The binder covered a mostly helical face of its target, a DUF4158 domain-containing protein from the Microgenomates group, where leucines and aromatic rings lay among polar and charged side chains.

Target sequence: MLPYFKDFDPITFLNLEGRIDEKSKPLTRVQLTRQIGQYIFFKLAPSLTDDQLDLVLKSQTSSDKFDLVSKYIPNLEERMKEELENFKLEFNINGRY

Starting binder, 91 residues: MTRREFLAAMSKDLKENLVDLIANAGDIFGGDGDDEPSREELKERAAKVYETAEEIREEAKDEESDIEELQEKLEELMRLIFQIFGSLIDS

A model of the two together, with the target as the first chain:
Amino acid sequence: MLPYFKDFDPITFLNLEGRIDEKSKPLTRVQLTRQIGQYIFFKLAPSLTDDQLDLVLKSQTSSDKFDLVSKYIPNLEERMKEELENFKLEFNINGRY
Amino acid sequence: MTRREFLAAMSKDLKENLVDLIANAGDIFGGDGDDEPSREELKERAAKVYETAEEIREEAKDEESDIEELQEKLEELMRLIFQIFGSLIDS
């Protein structure tokens, strides 16, 4: 939902370089990037009022959504970095069973 | 869109992303995943994901449903998906 940082590589970020076949890396990046974006927005959404959330969800582009969220949430970039690290922690913890 | 509708839409998106992930698992992880216990566990977790996503969708239709409870179920859904990802990586 929200755009990630430019040039973000989730395979490198999650330490999956040696675990994913080279042919599969482009698709894996798409799937992981989408899942990370959904996770981050889910974690940010409680910081939006119902009216703010409605306006964000009505936006036509990811860029417009990001601009609105950055307006409503102070230090959005820092919050997104925090949630990105939380994703990695939960990914590693829950992947162990 | 209301907050309940957002949570329902997110649960649907997460379920659909999981379908795509499972469909590509052989290509993503080298195709060595013929281990029967690992595949059976994967099926059980996927079924739980579908059940949890359906619960969220149905409860979100009720305007009196507890939004905090819906959020907790969506957090459970995400943990189940992480467990599936871990199974695919470790297989």
């Amino acid at each position: 939902m929200l755009p990630y940082f430019k040039d973000f590589d989730p395979i490198t970020f999650l330490n999956l370089e040696g675990r994913i076949d080279e042919k599969s890396k482009p698709l894996t990046r798409v799937q992981l990037t989408r899942q990370i974006g959904q996770y981050i927005f889910f974690k940010l959404a409680p910081s939006l009022t119902d009216d703010q959330l409605d306006l964000v969800l009505k936006s036509q582009t990811s860029s417009d959504k990001f601009d609105l969220v950055s307006k409503y949430i102070p230090n959005l970039e820092e919050r997104m970095k925090e949630e990105l690290e939380n994703f990695k922690l939960e990914f590693n913890i829950n992947g162990r069973y | 869109m209301t907050r309940r509708e957002f949570l329902a839409a997110m649960s649907k998106d997460l379920k659909e992303n999981l379908v795509d992930l499972i469909a590509n698992a052989g290509d993503i992880f080298g195709g060595d995943g013929d281990d029967e216990p690992s595949r059976e566990e994967l099926k059980e977790r996927a079924a739980k994901v579908y059940e949890t996503a359906e619960e969220i969708r149905e409860e979100a239709k009720d305007e009196e449903s507890d939004i905090e409870e819906l959020q907790e179920k969506l957090e459970e859904l995400m943990r189940l998906i992480f467990q599936i990802f871990g199974s695919l990586i470790d297989s």

The binder met this surface mainly through helices 1 and 3. All structures and binding outcomes here were computed, not measured. Each mutant was compared with its parent, the best design up to that point.

## Mutant 1: Asn24Trp

Asn24, in binder helix 1, rested against target Leu27. All told, the Asn24Trp mutant was predicted to bind more weakly. The tryptophan kept that contact and hydrogen-bonded to target Thr28, but binder Ile28 lost a backbone hydrogen bond to target Ser24. The bulky ring may have disturbed the local fit.

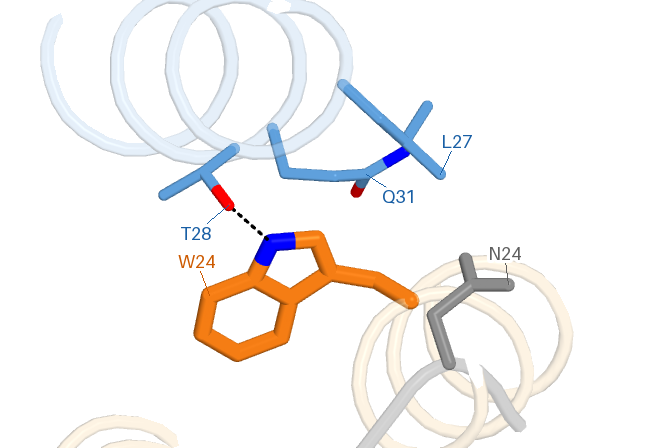
Asn24Trp, with the old side chain gray, the new one orange, and target Leu27, Thr28 and Gln31 blue. In every panel, a dashed line is a polar contact in that particular model; the discussion ignores those that don't recur across predictions.

## Mutant 2: Glu41Arg, Leu74Lys, Gly86Pro

Glu41 in helix 2 had no stable target contact, while in helix 3, Leu74 touched target Phe42 and Gly86 grazed target Gly95. As for these mutations, the binder ended up with far worse predicted binding. No reliable complex emerged. Proline could have broken the helix, and lysine put charge at a hydrophobic contact, but neither was tested alone.

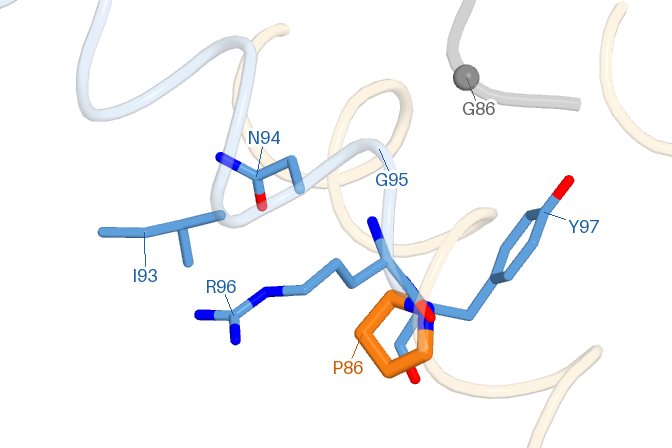
Gly86Pro laid onto the parent's pose, near target Asn94, Gly95 and Tyr97.

## Mutant 3: Glu75Asn

Glu75 in helix 3 lay against target Phe42 and formed a salt bridge with target Lys43. Glu75Asn was expected to leave the binder about as able to bind. Asparagine kept the ring contact and hydrogen-bonded to the lysine, suggesting that the charge was dispensable.

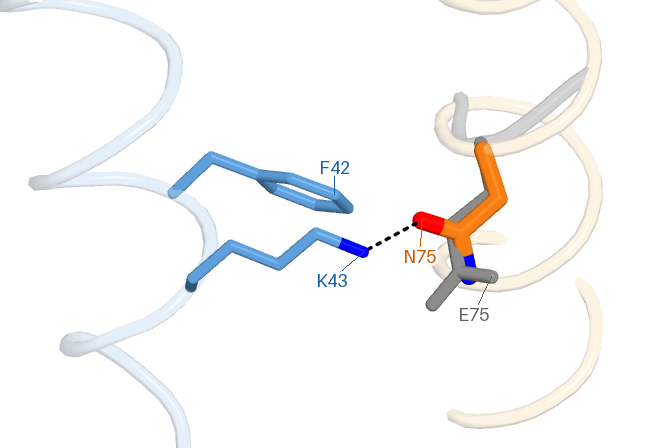
Glu75Asn beside target Phe42 and Lys43.

## Mutant 4: Ile28Ser

Ile28 in helix 1 met target Ser24 through packing and a backbone hydrogen bond. Ile28Ser made little difference to modelled binding. The serine found no lasting partner and binder Asp27 also released target Ser24, while binder Leu21 reached target Gln31. This edge probably contributed little.

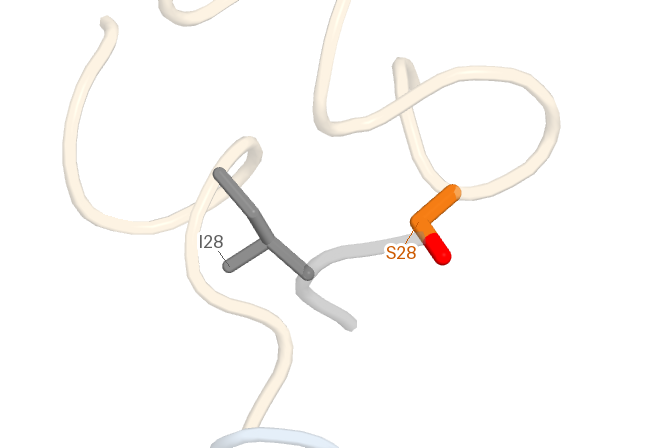
Ile28Ser, with the old binder laid onto the new pose and no target residue close enough to draw.

## Mutant 5: Phe82Gln

Phe82 in helix 3 sat among target Tyr39, Phe87, Glu90, Phe91 and Asn94. With Phe82Gln, predicted binding moved upward, and this became the parent. Glutamine touched target Phe91 and hydrogen-bonded to target Asn94, while binder Leu21 and Ile89 gained target Gln31 and Ile20, respectively. Despite its aromatic lining, this partly polar site apparently suited an amide better than a ring.

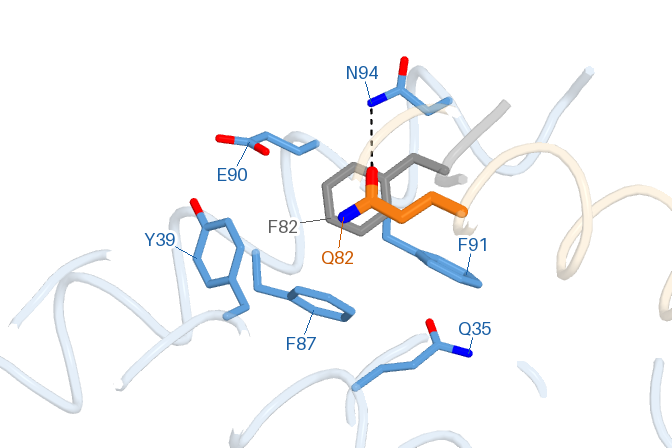
Phe82Gln among target Tyr39, Phe87, Glu90, Phe91 and Asn94.

## Mutant 6: Gln82Arg

The binder's new Gln82 contacted target Phe91 and Asn94. After Gln82Arg, the computed affinity was lower. Arginine instead touched target Phe87 and paired with target Glu90, and binder Ile89 left target Ile20. The salt bridge seemingly did not repay the loss of the amide's fit.

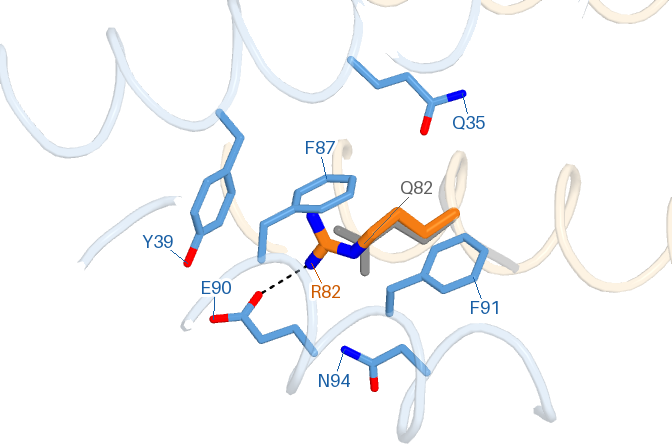
Gln82Arg near target Phe87, Glu90, Phe91 and Asn94.

## Mutant 7: Leu21Arg, Asp27Thr, Arg45Ala

In helix 1, Leu21 leaned on target Gln31 and Asp27 skimmed target Ser24 and Leu27; Arg45 in helix 2 just reached target Tyr97. All told, this mutant was predicted to bind more weakly. The new arginine hydrogen-bonded to target Gln31, the other replacements held no contact, and binder Leu7 lost target Phe42. No single mutation could be blamed.

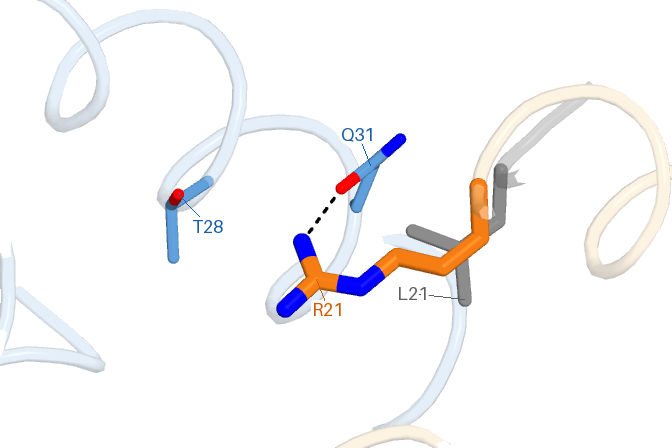
Leu21Arg beside target Thr28 and Gln31.

## Mutant 8: Arg3Phe, Ile28Leu, Glu75Leu

Arg3 in helix 1 hydrogen-bonded to the target backbone at Ala45 and Leu48, paired with target Asp50 and touched target Leu53. Binder Ile28 met target Ser24 and Leu27, and binder Glu75 met target Phe42 and Lys43. As for this trio, modelled binding ended up about as before.

Phenylalanine settled against target Ala45 and Pro46, with a backbone hydrogen bond to target Asp50. Binder Leu28 added target Thr28, and Leu75 kept only target Phe42. New polar links from binder Arg79 and Gln83 to target Glu90 and Asn94 may have helped offset the losses.

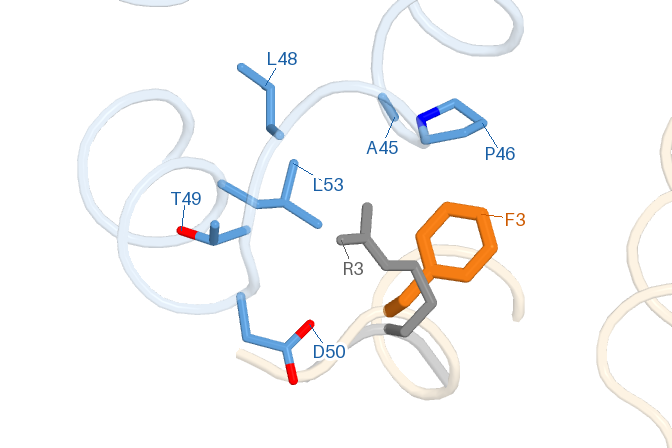
Arg3Phe near target Ala45, Pro46, Asp50 and Leu53.

## Mutant 9: Phe85Asp

Phe85 in helix 3 nestled against target Leu32 and Phe91. Phe85Asp was expected to leave the binder far less able to bind. The mutant could not be placed with confidence, probably because burying a carboxylate among hydrophobic side chains strips away its water without supplying a partner.

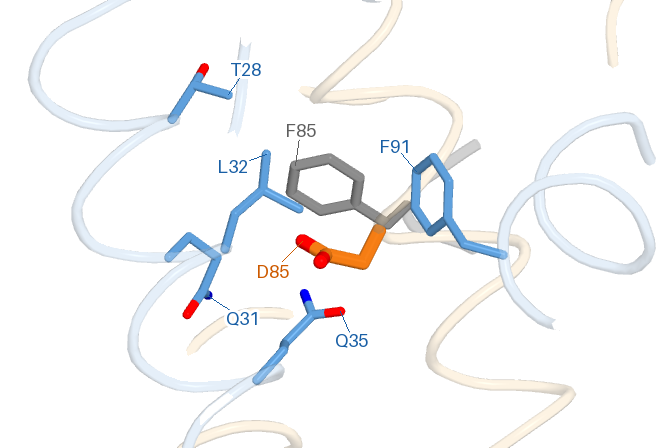
Phe85Asp laid onto the parent's pose, near target Leu32 and Phe91.

## Mutant 10: Glu75Thr, Gln82Ala

Binder Glu75 engaged target Phe42 and Lys43, and binder Gln82 engaged target Phe91 and Asn94. Together, these mutations made predicted binding much worse. Both shorter side chains hardly reached their partners, and binder Leu21 and Ile89 lost contacts too. Since other replacements at 75 had been tolerated, alanine was the likelier culprit, though it was not isolated.

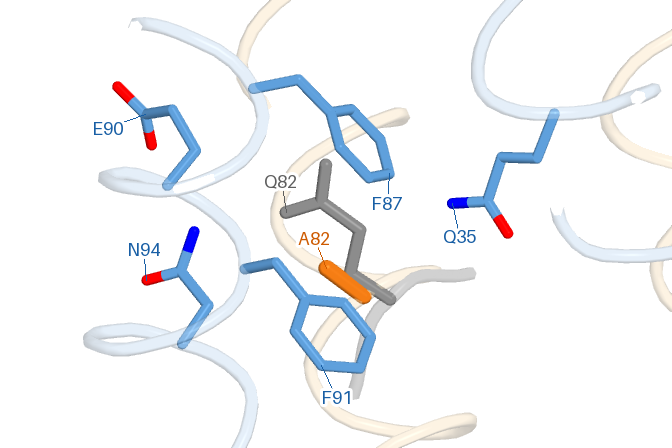
Gln82Ala near target Phe91 and Asn94.

## Mutant 11: Phe6Leu

Phe6 in helix 1 covered target Phe41, Ala45, Leu53 and Leu57. With Phe6Leu, computed binding moved downward. Leucine kept all but target Ala45, and binder Asn17, Leu21 and Ile89 lost some packing. The larger ring probably filled this hydrophobic patch better.

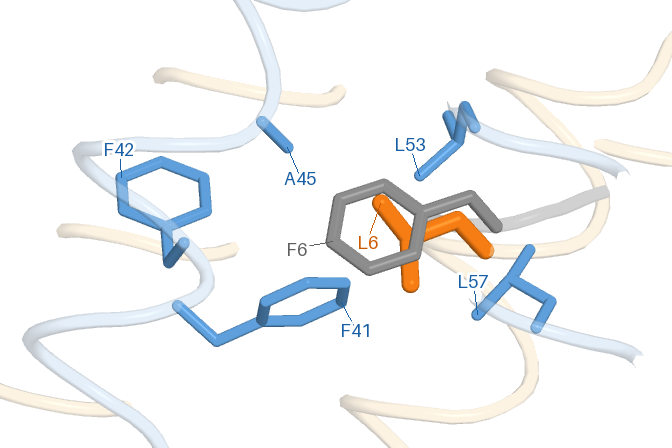
Phe6Leu among target Phe41, Ala45, Leu53 and Leu57.

## Mutant 12: Asn24Met, Gln83Ile

In this parent, Asn24 had no persistent contact, and Gln83 in helix 3 touched target Asn94. After both mutations, the predicted affinity was higher, and the pair was carried forward. Methionine reached target Leu27 and isoleucine stayed against target Asn94. A flexible hydrophobic chain may have suited that leucine better than tryptophan had, but either mutation could have supplied the gain. Binder Ile28 again lost its bond to target Ser24, so that loss alone hardly explained the tryptophan result.

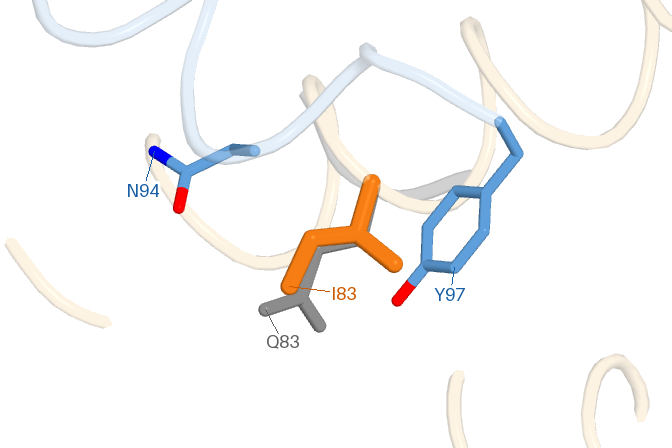
Gln83Ile beside target Asn94 and Tyr97.

## Mutant 13: Glu5Arg, Asp20Ser

In helix 1, Glu5 lacked a regular target partner and Asp20 paired with target Arg34. All told, this mutant was predicted to bind much like its parent. Arginine formed a salt bridge with target Asp54 and serine hydrogen-bonded to target Gln31, perhaps balancing the lost pair.

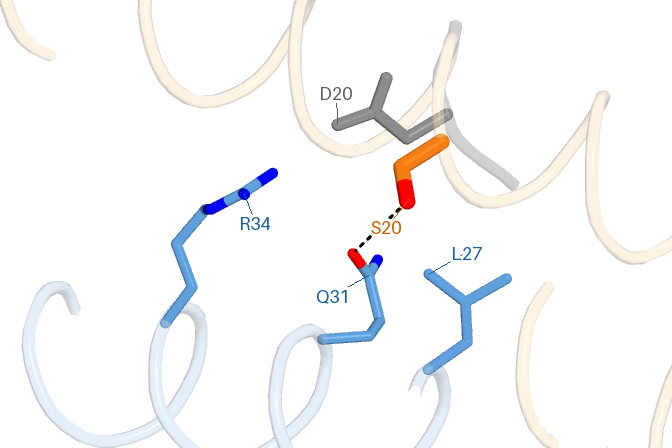
Asp20Ser near target Leu27, Gln31 and Arg34.

## Mutant 14: Thr2His, Met78Phe, Gln82Tyr

Thr2 in helix 1 touched target Leu53 and Asp54. In helix 3, Met78 lay against target Tyr39 and Phe42, and Gln82 hydrogen-bonded to target Asn94. As for this combination, predicted binding ended up far worse. Histidine disengaged, and although both new rings in helix 3 made contacts, that hydrogen bond disappeared and binder Gln71 and Ile81 lost their packing. The added bulk may have crowded the helix.

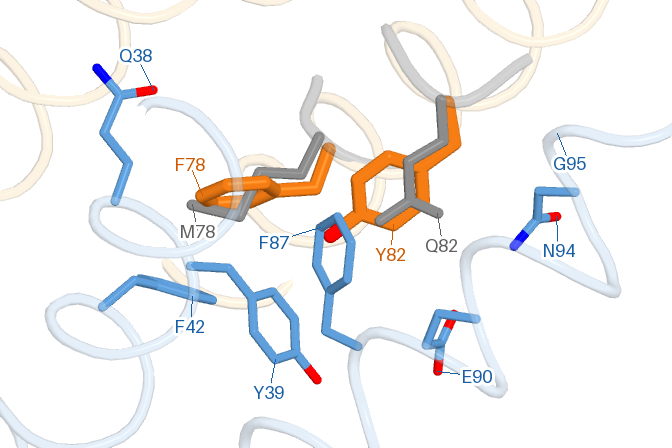
Gln82Tyr and Met78Phe near target Tyr39, Phe42, Phe87 and Asn94.

## Mutant 15: Met10Gln

Met10 in helix 1 rested on target Phe42. Met10Gln was expected to leave the binder less able to bind. Glutamine only brushed target Gln38, suggesting that this parent benefited from methionine against the ring.

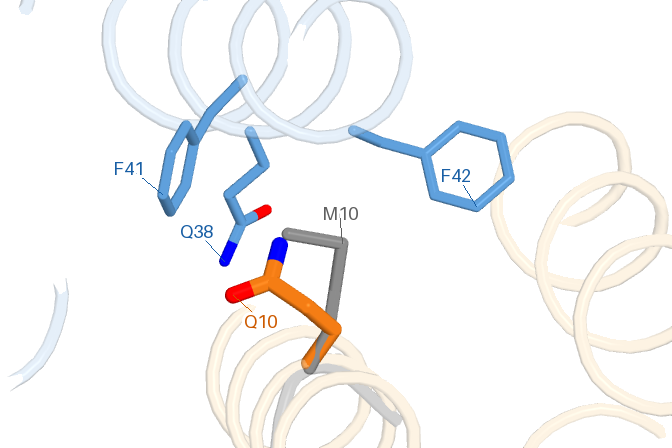
Met10Gln near target Gln38, Phe41 and Phe42.

## Mutant 16: Arg3Glu, Arg45Lys, Arg79Tyr

Binder Arg3 held its network around target Asp50, binder Arg45 had no settled contact, and Arg79 in helix 3 touched target Asn94. These mutations made modelled binding far worse. Lysine remained unengaged and tyrosine kept the asparagine contact, but glutamate lost the whole network. Repulsion from target Asp50 and the backbone carbonyls was a plausible cause, though untested alone.

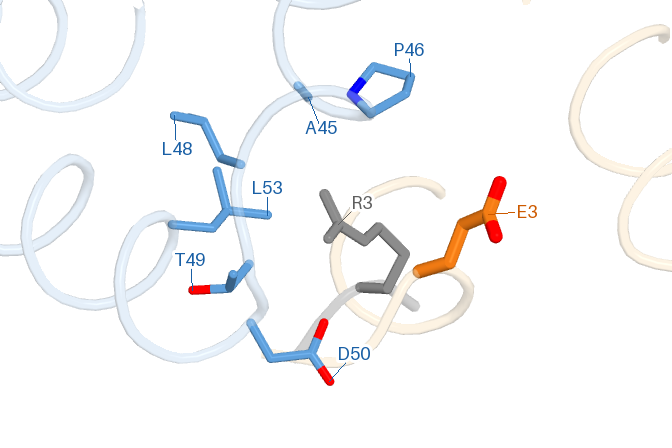
Arg3Glu near target Ala45, Leu48, Asp50 and Leu53.

## Mutant 17: Glu75Gln, Phe85Leu, Gly86Gln

Along helix 3, Glu75 met target Phe42 and Lys43, Phe85 touched target Thr28, Leu32 and Phe91, and Gly86 grazed target Gly95 and Tyr97. With all three mutated, predicted binding moved upward, giving a new parent.

Binder Gln75 kept only target Phe42, Leu85 lay against target Gln31 and Leu32, and Gln86 packed against target Phe91 and hydrogen-bonded to its backbone. Replacing glycine may have added grip and steadied the helix, but the gain belonged to the set.

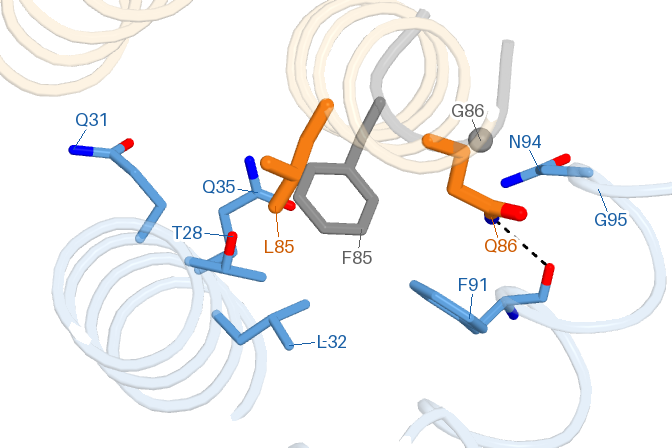
Phe85Leu and Gly86Gln near target Gln31, Leu32 and Phe91.

## Mutant 18: Met10Gln, Asp13Glu

In helix 1, Met10 now touched target Gln38 and Phe42, and Asp13 scarcely reached target Gln38. After both mutations, the computed affinity was about the same, so the parent stayed. Glutamine held no contact, glutamate remained marginal, and binder Ile81 gained a backbone hydrogen bond to target Gln35. Either Asp13Glu or the changed parent may have cushioned the loss of methionine this time.

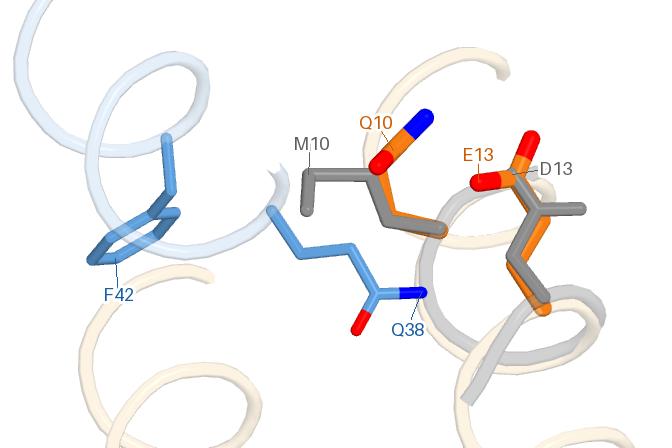
Met10Gln and Asp13Glu near target Gln38 and Phe42.

## The resulting binder

The best design was mutant 17, predicted to bind far better than the start, with a confidently modelled interface. It carried Asn24Met, Glu75Gln, Phe82Gln, Gln83Ile, Phe85Leu and Gly86Gln.

Final sequence: MTRREFLAAMSKDLKENLVDLIAMAGDIFGGDGDDEPSREELKERAAKVYETAEEIREEAKDEESDIEELQEKLQELMRLIQIILQSLIDS

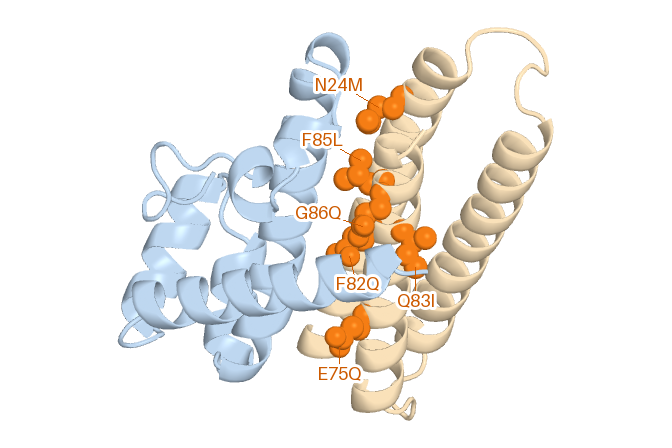
The final complex, with the target pale blue, the binder pale orange and the side chains that differ from the start as orange spheres.

The predictions favored hydrophobic binder side chains over the target's nonpolar patches: phenylalanine at 6 against target Phe41, Leu53 and Leu57, and leucine or phenylalanine at 85 against target Leu32. Binder Met10, Leu74 and Met78 remained around target Phe42, though Met10 was not always needed. Beside target Phe91 and Asn94, the predictions preferred neutral amides, clearly at binder position 82 and as part of a set at 86. Binder Met24 and Ile83 were favored as a pair. Binder Arg3 complemented target Asp50, although phenylalanine was tolerated in one combination, and position 75 needed no charge.

In the binder, the predictions argued against aspartate at 85, arginine at 82, tryptophan at 24 and leucine at 6. On the weaker evidence of combined mutations, they also discouraged an acid at 3, lysine at 74, proline at 86, alanine at 82 and paired aromatic rings at 78 and 82.